# Nanobody variants against a Sel1 repeat-containing protein

Target, a Sel1 repeat-containing protein from Colwelliaceae (possibly one domain of it): MNKLMSNFTLLMVLLATSFFSHSMSDKLMEIEDYNKELKAAIRLYKENNYDKALPQLELFAKRGDKMSQYIVGTMYLNGQGTPQDLAKSYAWLTVANEQKSKAWLLPLKMLEEKLPADYLKTLNVEGEKYVTLYGAKSQRLKCKNERELGSKQPIHRCKKIEVKNGHYFVDEHQTYNAMID

Starting nanobody: EVQLVESGGGLVQPGGSLRLSCAASGFSIGNILPIGWVRRAPGKGEELVARISAYDGKTSYADSVKGRFTISADISKNTAYLQMNSLRVEDTAVYYCARIIYPPARGELVGDYWGQGTLVTVSS

The predicted pose of the binder on its target:
Amino acid sequence: MNKLMSNFTLLMVLLATSFFSHSMSDKLMEIEDYNKELKAAIRLYKENNYDKALPQLELFAKRGDKMSQYIVGTMYLNGQGTPQDLAKSYAWLTVANEQKSKAWLLPLKMLEEKLPADYLKTLNVEGEKYVTLYGAKSQRLKCKNERELGSKQPIHRCKKIEVKNGHYFVDEHQTYNAMID
Amino acid sequence: EVQLVESGGGLVQPGGSLRLSCAASGFSIGNILPIGWVRRAPGKGEELVARISAYDGKTSYADSVKGRFTISADISKNTAYLQMNSLRVEDTAVYYCARIIYPPARGELVGDYWGQGTLVTVSS
Repeated sequence: MNKLMSNFTLLMVLLATSFFSHSMSDKLMEIEDYNKELKAAIRLYKENNYDKALPQLELFAKRGDKMSQYIVGTMYLNGQGTPQDLAKSYAWLTVANEQKSKAWLLPLKMLEEKLPADYLKTLNVEGEKYVTLYGAKSQRLKCKNERELGSKQPIHRCKKIEVKNGHYFVDEHQTYNAMID
Repeated sequence: EVQLVESGGGLVQPGGSLRLSCAASGFSIGNILPIGWVRRAPGKGEELVARISAYDGKTSYADSVKGRFTISADISKNTAYLQMNSLRVEDTAVYYCARIIYPPARGELVGDYWGQGTLVTVSS
């Protein structure tokens, strides 16, 4: 009996299953935990606790949360919890605009009005990258027009899809963030 | 830490003048966001009287003060100013300097950092 060959085969299988398990658990989050943590991050922002709010909201922005993307975009614009960063502001506001909210276009329009065209061209490239990483397709959102009770107009909403019983898909793309930070 | 410190308030007769200062620290007033002066009179809500974006020099004024008040900024001193001329009794208020966040919320002006205010009294 060649125990050494059996041990190598078992080791390769264990490494493959461990690697696969780790990758799967990094990309699934229980909906209850997701909602609880998101609400806590938004509460920090509403309390003007920007130093604590920004890293938590940006985590949810990377996970595709549209309100978090908009808030973080305005925080980078306003210098709330961070020095002002117009590039990150523009990028987050661009991906938030997948929601197609008229009110959310205001800070984006202000940047487009005040900034030089060649700088805006650079910012648009970064905005497209953010849409690819953190947008509806990558983060498994379904975007559709919805009619709310008491509303005369449909409202366009992008919502995360439950991908496993009681779970959302989450992927913050840690490798990309490490490269640009 | 972001701070705004107002100065220059006081008692003045109708028709007089005052110059308010707003010294900023923890951020540059030359960034893309405006600095504003907001006043609160007894029994009235808050009113944005003037704002300036030092980034492009764009200003705006409330109708109640147009032609009498002038907002300006000195980026090198990180200070905004409100020159108030032809003062009237109805200009009596506590004047606050505020960093104006963007976007303006729901038709109201929203500031995230405010000074403690400086009292302007216009009385004969």

The site is largely helical. At the start, the binder's CDR1 and CDR3 loops meet a nonpolar patch formed by target Leu77, Leu106, Pro107 and Met110, along with polar Asn78 and Gln84. CDR2 makes salt bridges to target Glu113 and Lys114.

Residues are numbered sequentially along each chain, with no antibody scheme. All structures and outcomes here are computed predictions, not measurements.

## 1. I32T

Q: What happens when binder Ile32, in CDR1, becomes threonine?

A: I32T is predicted to bind far more weakly. Ile32 rests against target Met110 and Lys114, whose long side chains offer nonpolar surface, whereas the threonine candidate cannot be placed reliably. A shorter side chain bearing a hydroxyl probably covers that surface poorly.

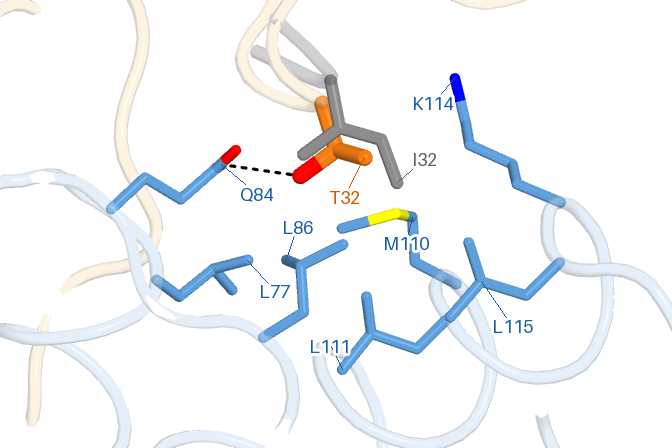
I32T, with the old side chain in gray, the new one in orange, and target residues including Met110 and Lys114 in blue. The close-ups each come from a single predicted structure, whose polar contacts are dashed; the text counts only contacts that most of the models share.

## 2. I32W

Q: How does tryptophan fare at the same position?

A: I32W is a far poorer predicted binder than the start. No dependable model of the complex emerges to show what replaces the contacts with target Met110 and Lys114. Tryptophan is hydrophobic but bulky, so the two swaps together suggest that both size and nonpolar character matter. Ile32 stays.

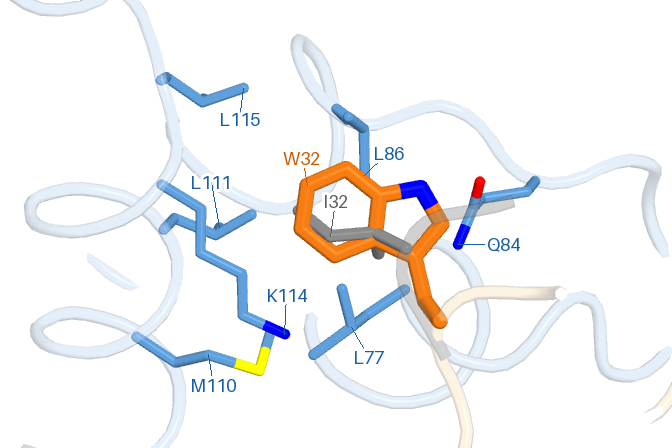
I32W among target Leu86, Met110, Leu111 and Lys114.

## 3. L33Y

Q: What does tyrosine do in place of the next CDR1 residue, Leu33?

A: With L33Y, the modelled interface deteriorates sharply. Leucine lies against target Leu77 and Asn78, but with tyrosine the binding arrangement is uncertain. The larger ring and its hydroxyl may be hard to accommodate there.

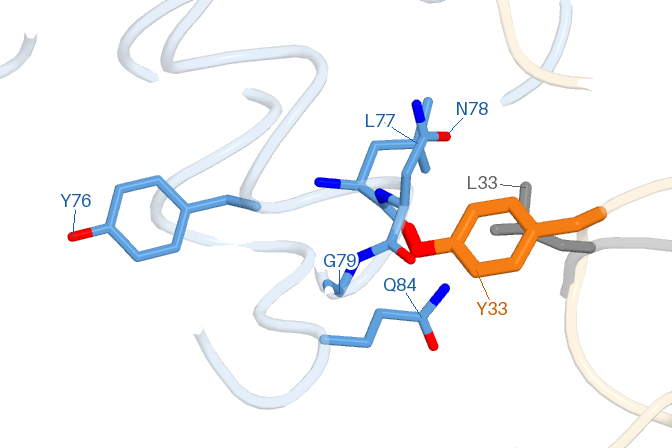
L33Y near target Tyr76, Leu77, Asn78 and Gln84.

## 4. L33V

Q: And if binder Leu33 becomes the smaller valine?

A: L33V is predicted to bind more weakly than the start, a milder setback than tyrosine. This candidate also lacks a trustworthy placement. Valine remains nonpolar but may fall short of target Leu77 and Asn78, which leucine reaches. The start is still the best design so far.

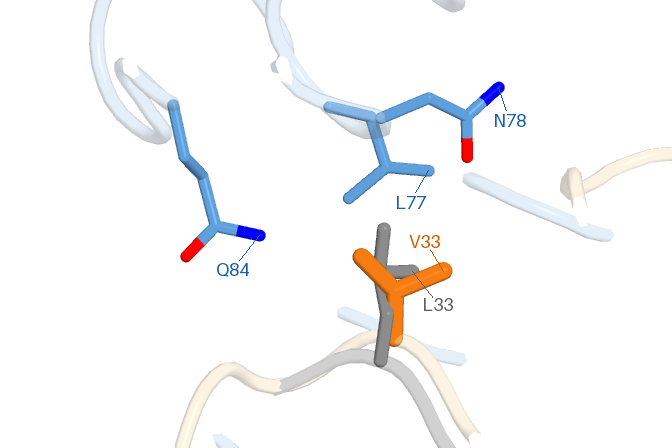
L33V beside target Leu77, Asn78 and Gln84.

## 5. A105F

Q: What follows from replacing binder Ala105, in CDR3, with phenylalanine?

A: A105F is predicted to bind more tightly. Alanine has no lasting contact with the target, while the ring meets target Tyr45, Lys46 and Ile71, probably burying nonpolar surface beyond a methyl group's reach. Elsewhere, binder Ile32 gains contact with target Leu86, and binder Ser53 forms a hydrogen bond to target Lys114. The swap is carried forward.

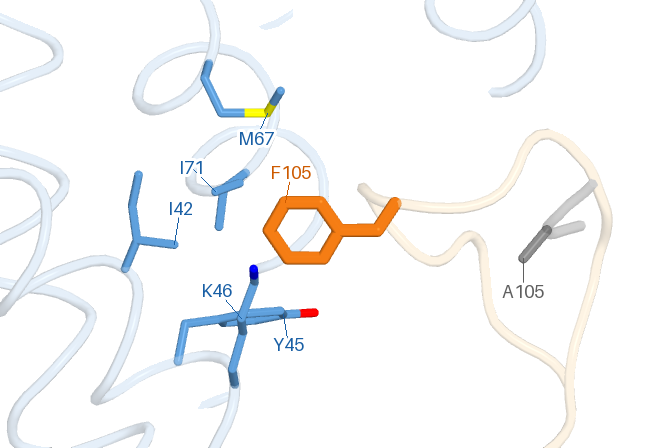
A105F near target Tyr45, Lys46 and Ile71, with the old binder laid onto the new pose.

## 6. Y102S

Q: How does the design respond to serine in place of CDR3's Tyr102?

A: Y102S is predicted to be very harmful. Tyr102 touches target Leu77, Leu106, Pro107 and Met110, and its backbone hydrogen-bonds to target Asn78. The serine candidate settles into no convincing position, plausibly because so small a side chain leaves the nonpolar patch uncovered.

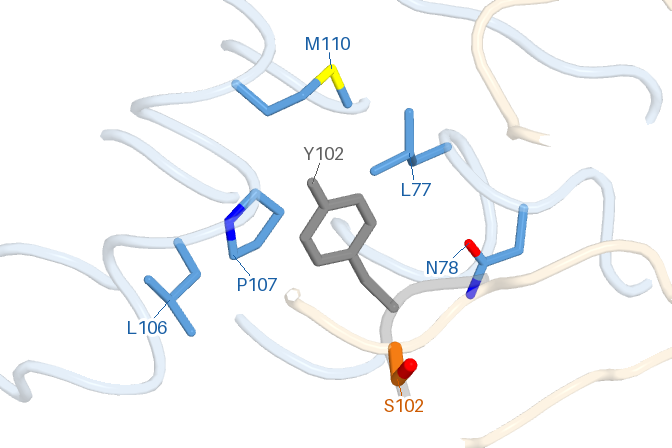
Y102S laid onto the earlier design's pose, with target Leu77, Asn78, Leu106, Pro107 and Met110.

## 7. Y102D

Q: What about aspartate at binder position 102?

A: Y102D is predicted to bind far more weakly than the best design so far. Again the complex is too uncertain for new contacts to be read. Aspartate removes the ring and would put a charge beside target Leu106 and Pro107, although the serine result suggests that losing the ring is damaging enough. Tyr102 stays.

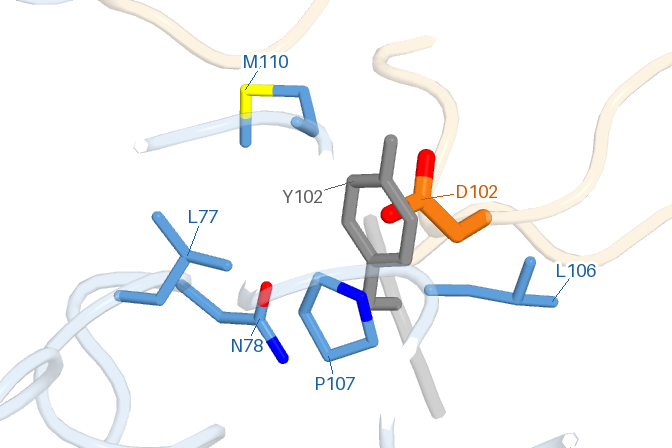
Y102D overlaid on the earlier design's pose, near target Leu106, Pro107 and Met110.

## 8. N31S

Q: What is the effect of shortening binder Asn31, in CDR1, to serine?

A: N31S is a poorer predicted binder. Asparagine leans against target Gln84, and serine makes a hydrogen bond to it instead. That bond may not repay the lost contact surface, since water competes for polar groups. The swap is dropped.

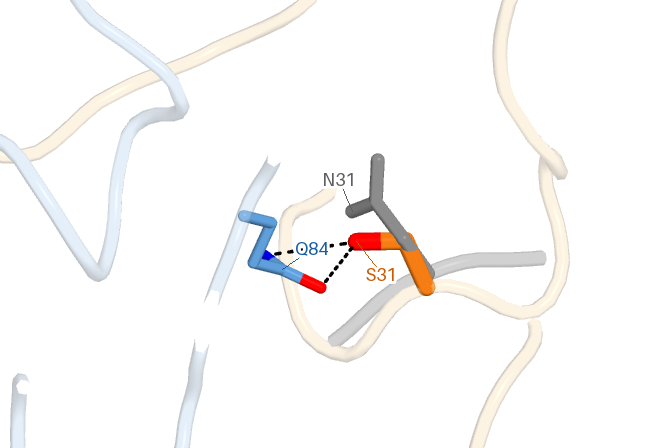
N31S next to target Gln84.

## 9. P103L

Q: How does leucine compare with proline at binder position 103, in CDR3?

A: With P103L, the modelled interface improves. Proline only grazes target Tyr70 and leucine has no consistent partner, so direct contacts do not explain the gain.

Removing proline's backbone constraint may let the loop resettle. Binder Pro104 gains a backbone hydrogen bond to target Tyr70 and trades contact with target Ile71 for Thr74. Binder Leu33 reaches target Met110, while binder Arg99 loses its hydrogen bond to the backbone of target Asn78. P103L is kept alongside A105F.

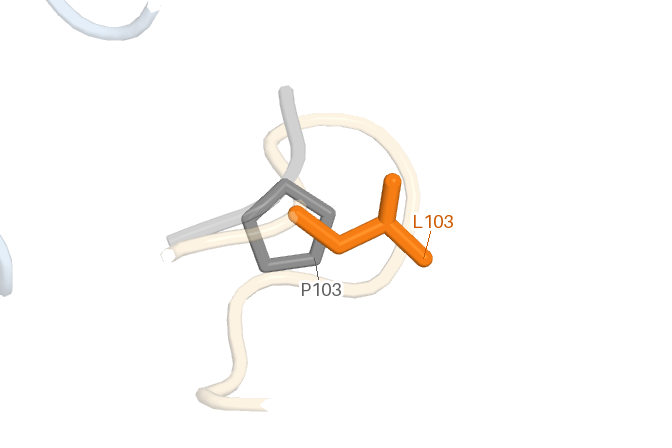
P103L, with no target residue close enough to be drawn.

## 10. L33F and Y55G

Q: What happens when CDR1's Leu33 becomes phenylalanine and CDR2's Tyr55 becomes glycine?

A: Together, L33F and Y55G are predicted to be very harmful. Phe33 keeps leucine's contacts with target Leu77 and Asn78 but loses Met110, and Gly55 gives up tyrosine's contact with target Lys114. Binder Asn31 also parts from target Gln84, and binder Ile32 from target Leu115. Crowding at 33, the missing ring at 55, or both could be responsible. Neither swap is kept.

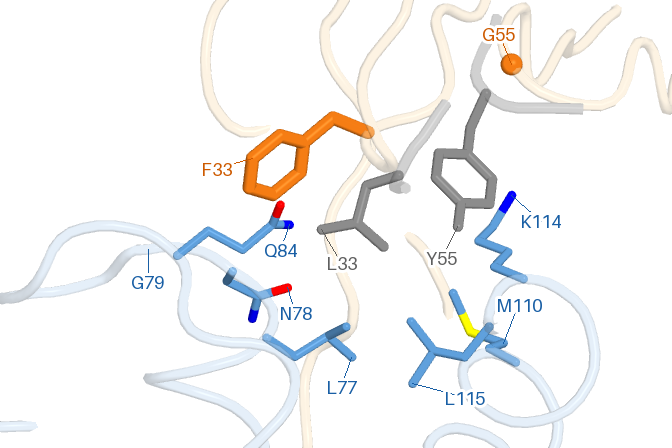
L33F and Y55G with target Leu77, Asn78, Met110 and Lys114.

## 11. Y102F

Q: What if binder Tyr102 loses only its hydroxyl?

A: Y102F is predicted to be harmless, leaving binding about the same. In the best design so far, tyrosine now hydrogen-bonds to target Tyr70 and the backbone of target Ala103. Phenylalanine loses both bonds and the packing against Tyr70, but retains contact with target Thr74, Leu106 and Pro107 and the backbone bond to Asn78. Binder Ile32 adds a backbone hydrogen bond to target Gln84. The ring appears to matter more than the hydroxyl. With no clear gain, Tyr102 stays.

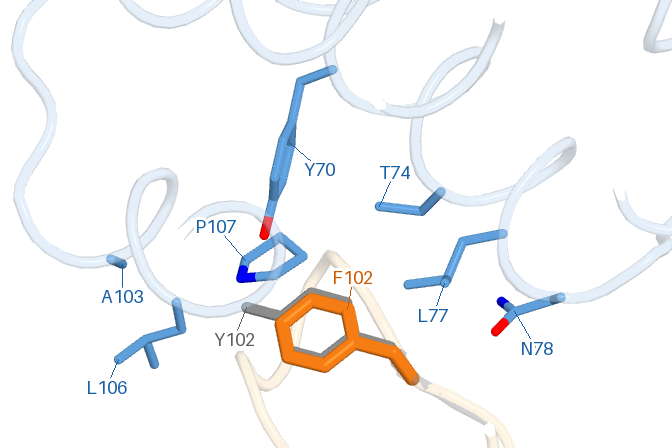
Y102F amid target Tyr70, Thr74, Asn78, Leu106 and Pro107.

## 12. L109F

Q: What comes of exchanging binder Leu109, in CDR3, for phenylalanine?

A: L109F is a better predicted binder. Leucine makes no persistent contact, but phenylalanine lies against target Leu106, Pro107 and Met110, probably extending the nonpolar cover that binder Tyr102 provides. Binder Arg99 regains its bond to the backbone of target Asn78, and the backbone of binder Ile32 bonds to target Gln84, though binder Leu33 loses target Met110. L109F joins the best design so far.

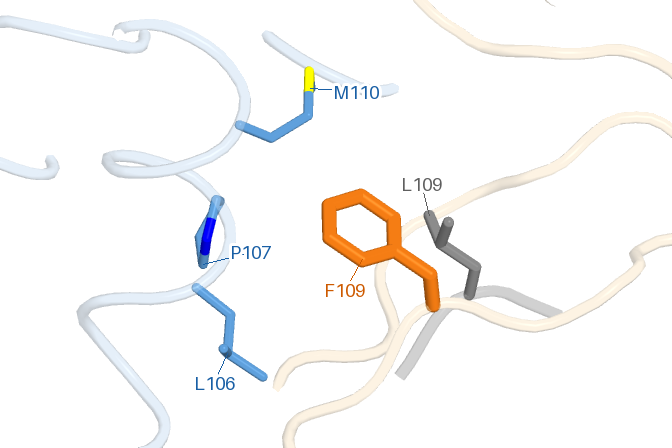
L109F beside target Leu106, Pro107 and Met110.

## 13. N31D and D112A

Q: How does the binder fare with aspartate for CDR1's Asn31 and alanine for CDR3's Asp112?

A: The candidate with N31D and D112A is predicted to bind more tightly. The contacts do not show why: residue 31 touches target Gln84 before and after, and residue 112 has no stable target partner in either form. Relocating a negative charge might suit this lysine-bearing site, but neither swap can be credited alone. Both are carried forward.

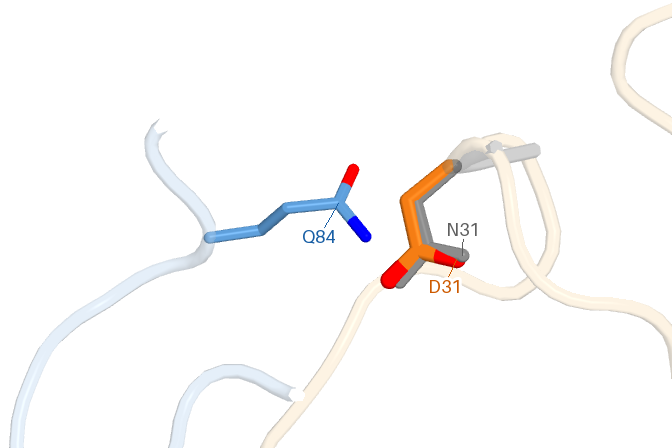
N31D alongside target Gln84.

## 14. D56G

Q: What does glycine do in place of binder Asp56, in CDR2?

A: D56G leaves predicted binding essentially unchanged. The salt bridge to target Lys114 disappears, while the backbone of binder Ile32 picks up a hydrogen bond to that lysine. The new bond may compensate, or the bridge may contribute little. Asp56 is retained.

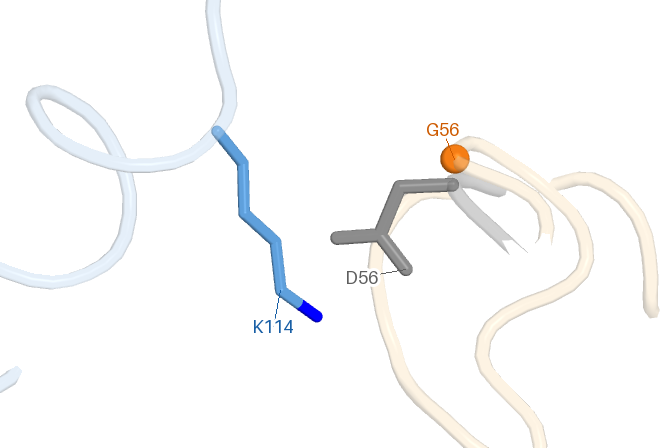
D56G near target Lys114.

## 15. Y102W

Q: How does the larger tryptophan compare with binder Tyr102?

A: With Y102W, the modelled interface is about as good as before. Tryptophan preserves the hydrogen bonds to target Tyr70 and Asn78 and the contacts with Thr74, Leu106 and Pro107, but loses the packing against Tyr70 and the bond to target Ala103. Binder Ile32 gains target Leu111, while binder Phe109 loses target Leu106. The position seems to accept aromatic rings of different sizes. Tyr102 remains.

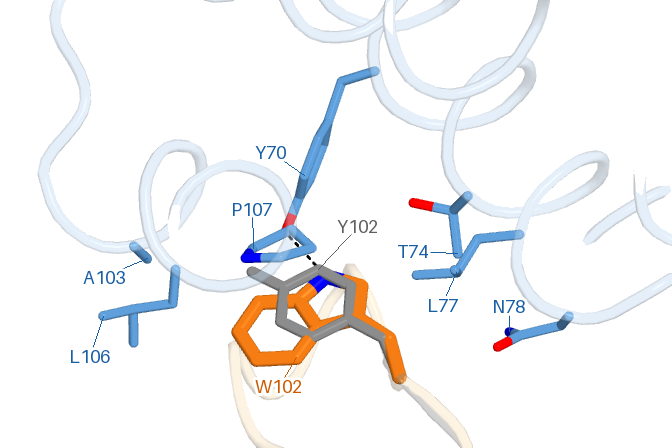
Y102W among target Tyr70, Thr74, Asn78, Leu106 and Pro107.

## The resulting design

The best design overall is candidate 13, carrying N31D, P103L, A105F, L109F and D112A. It is predicted to bind far more tightly than the start, and its interface is modelled with confidence.

Final sequence: EVQLVESGGGLVQPGGSLRLSCAASGFSIGDILPIGWVRRAPGKGEELVARISAYDGKTSYADSVKGRFTISADISKNTAYLQMNSLRVEDTAVYYCARIIYLPFRGEFVGAYWGQGTLVTVSS

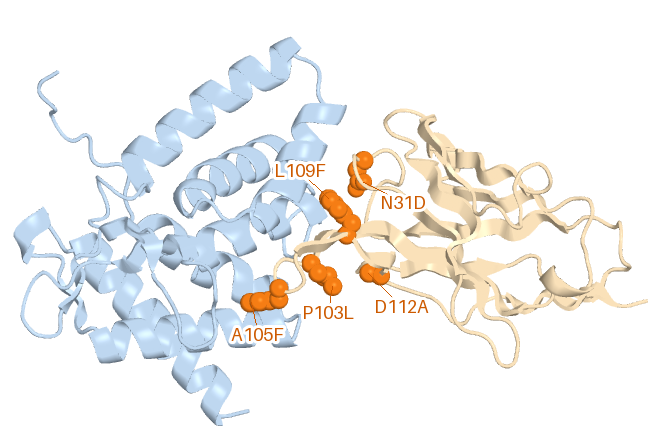
The whole final complex, with the target pale blue, the binder pale orange, and side chains that differ from the start as orange spheres.

## What this target wants from a binder

The predictions favor aromatic rings in CDR3: tyrosine, phenylalanine or tryptophan at 102 against target Thr74, Leu106 and Pro107; phenylalanine at 105 against target Tyr45, Lys46 and Ile71; and phenylalanine at 109 against target Leu106, Pro107 and Met110. In CDR1 they favor medium-sized aliphatic side chains, with Ile32 against target Met110 and Lys114, and Leu33 against target Leu77.

They also prefer binder Leu103, possibly for loop shape, and the pairing of Asp31 with Ala112. The binder's Tyr102 hydroxyl and Asp56 salt bridge each appear dispensable.

They argue against small polar or acidic residues at binder position 102, threonine or tryptophan at 32, valine or tyrosine at 33, serine at 31, and Phe33 combined with Gly55.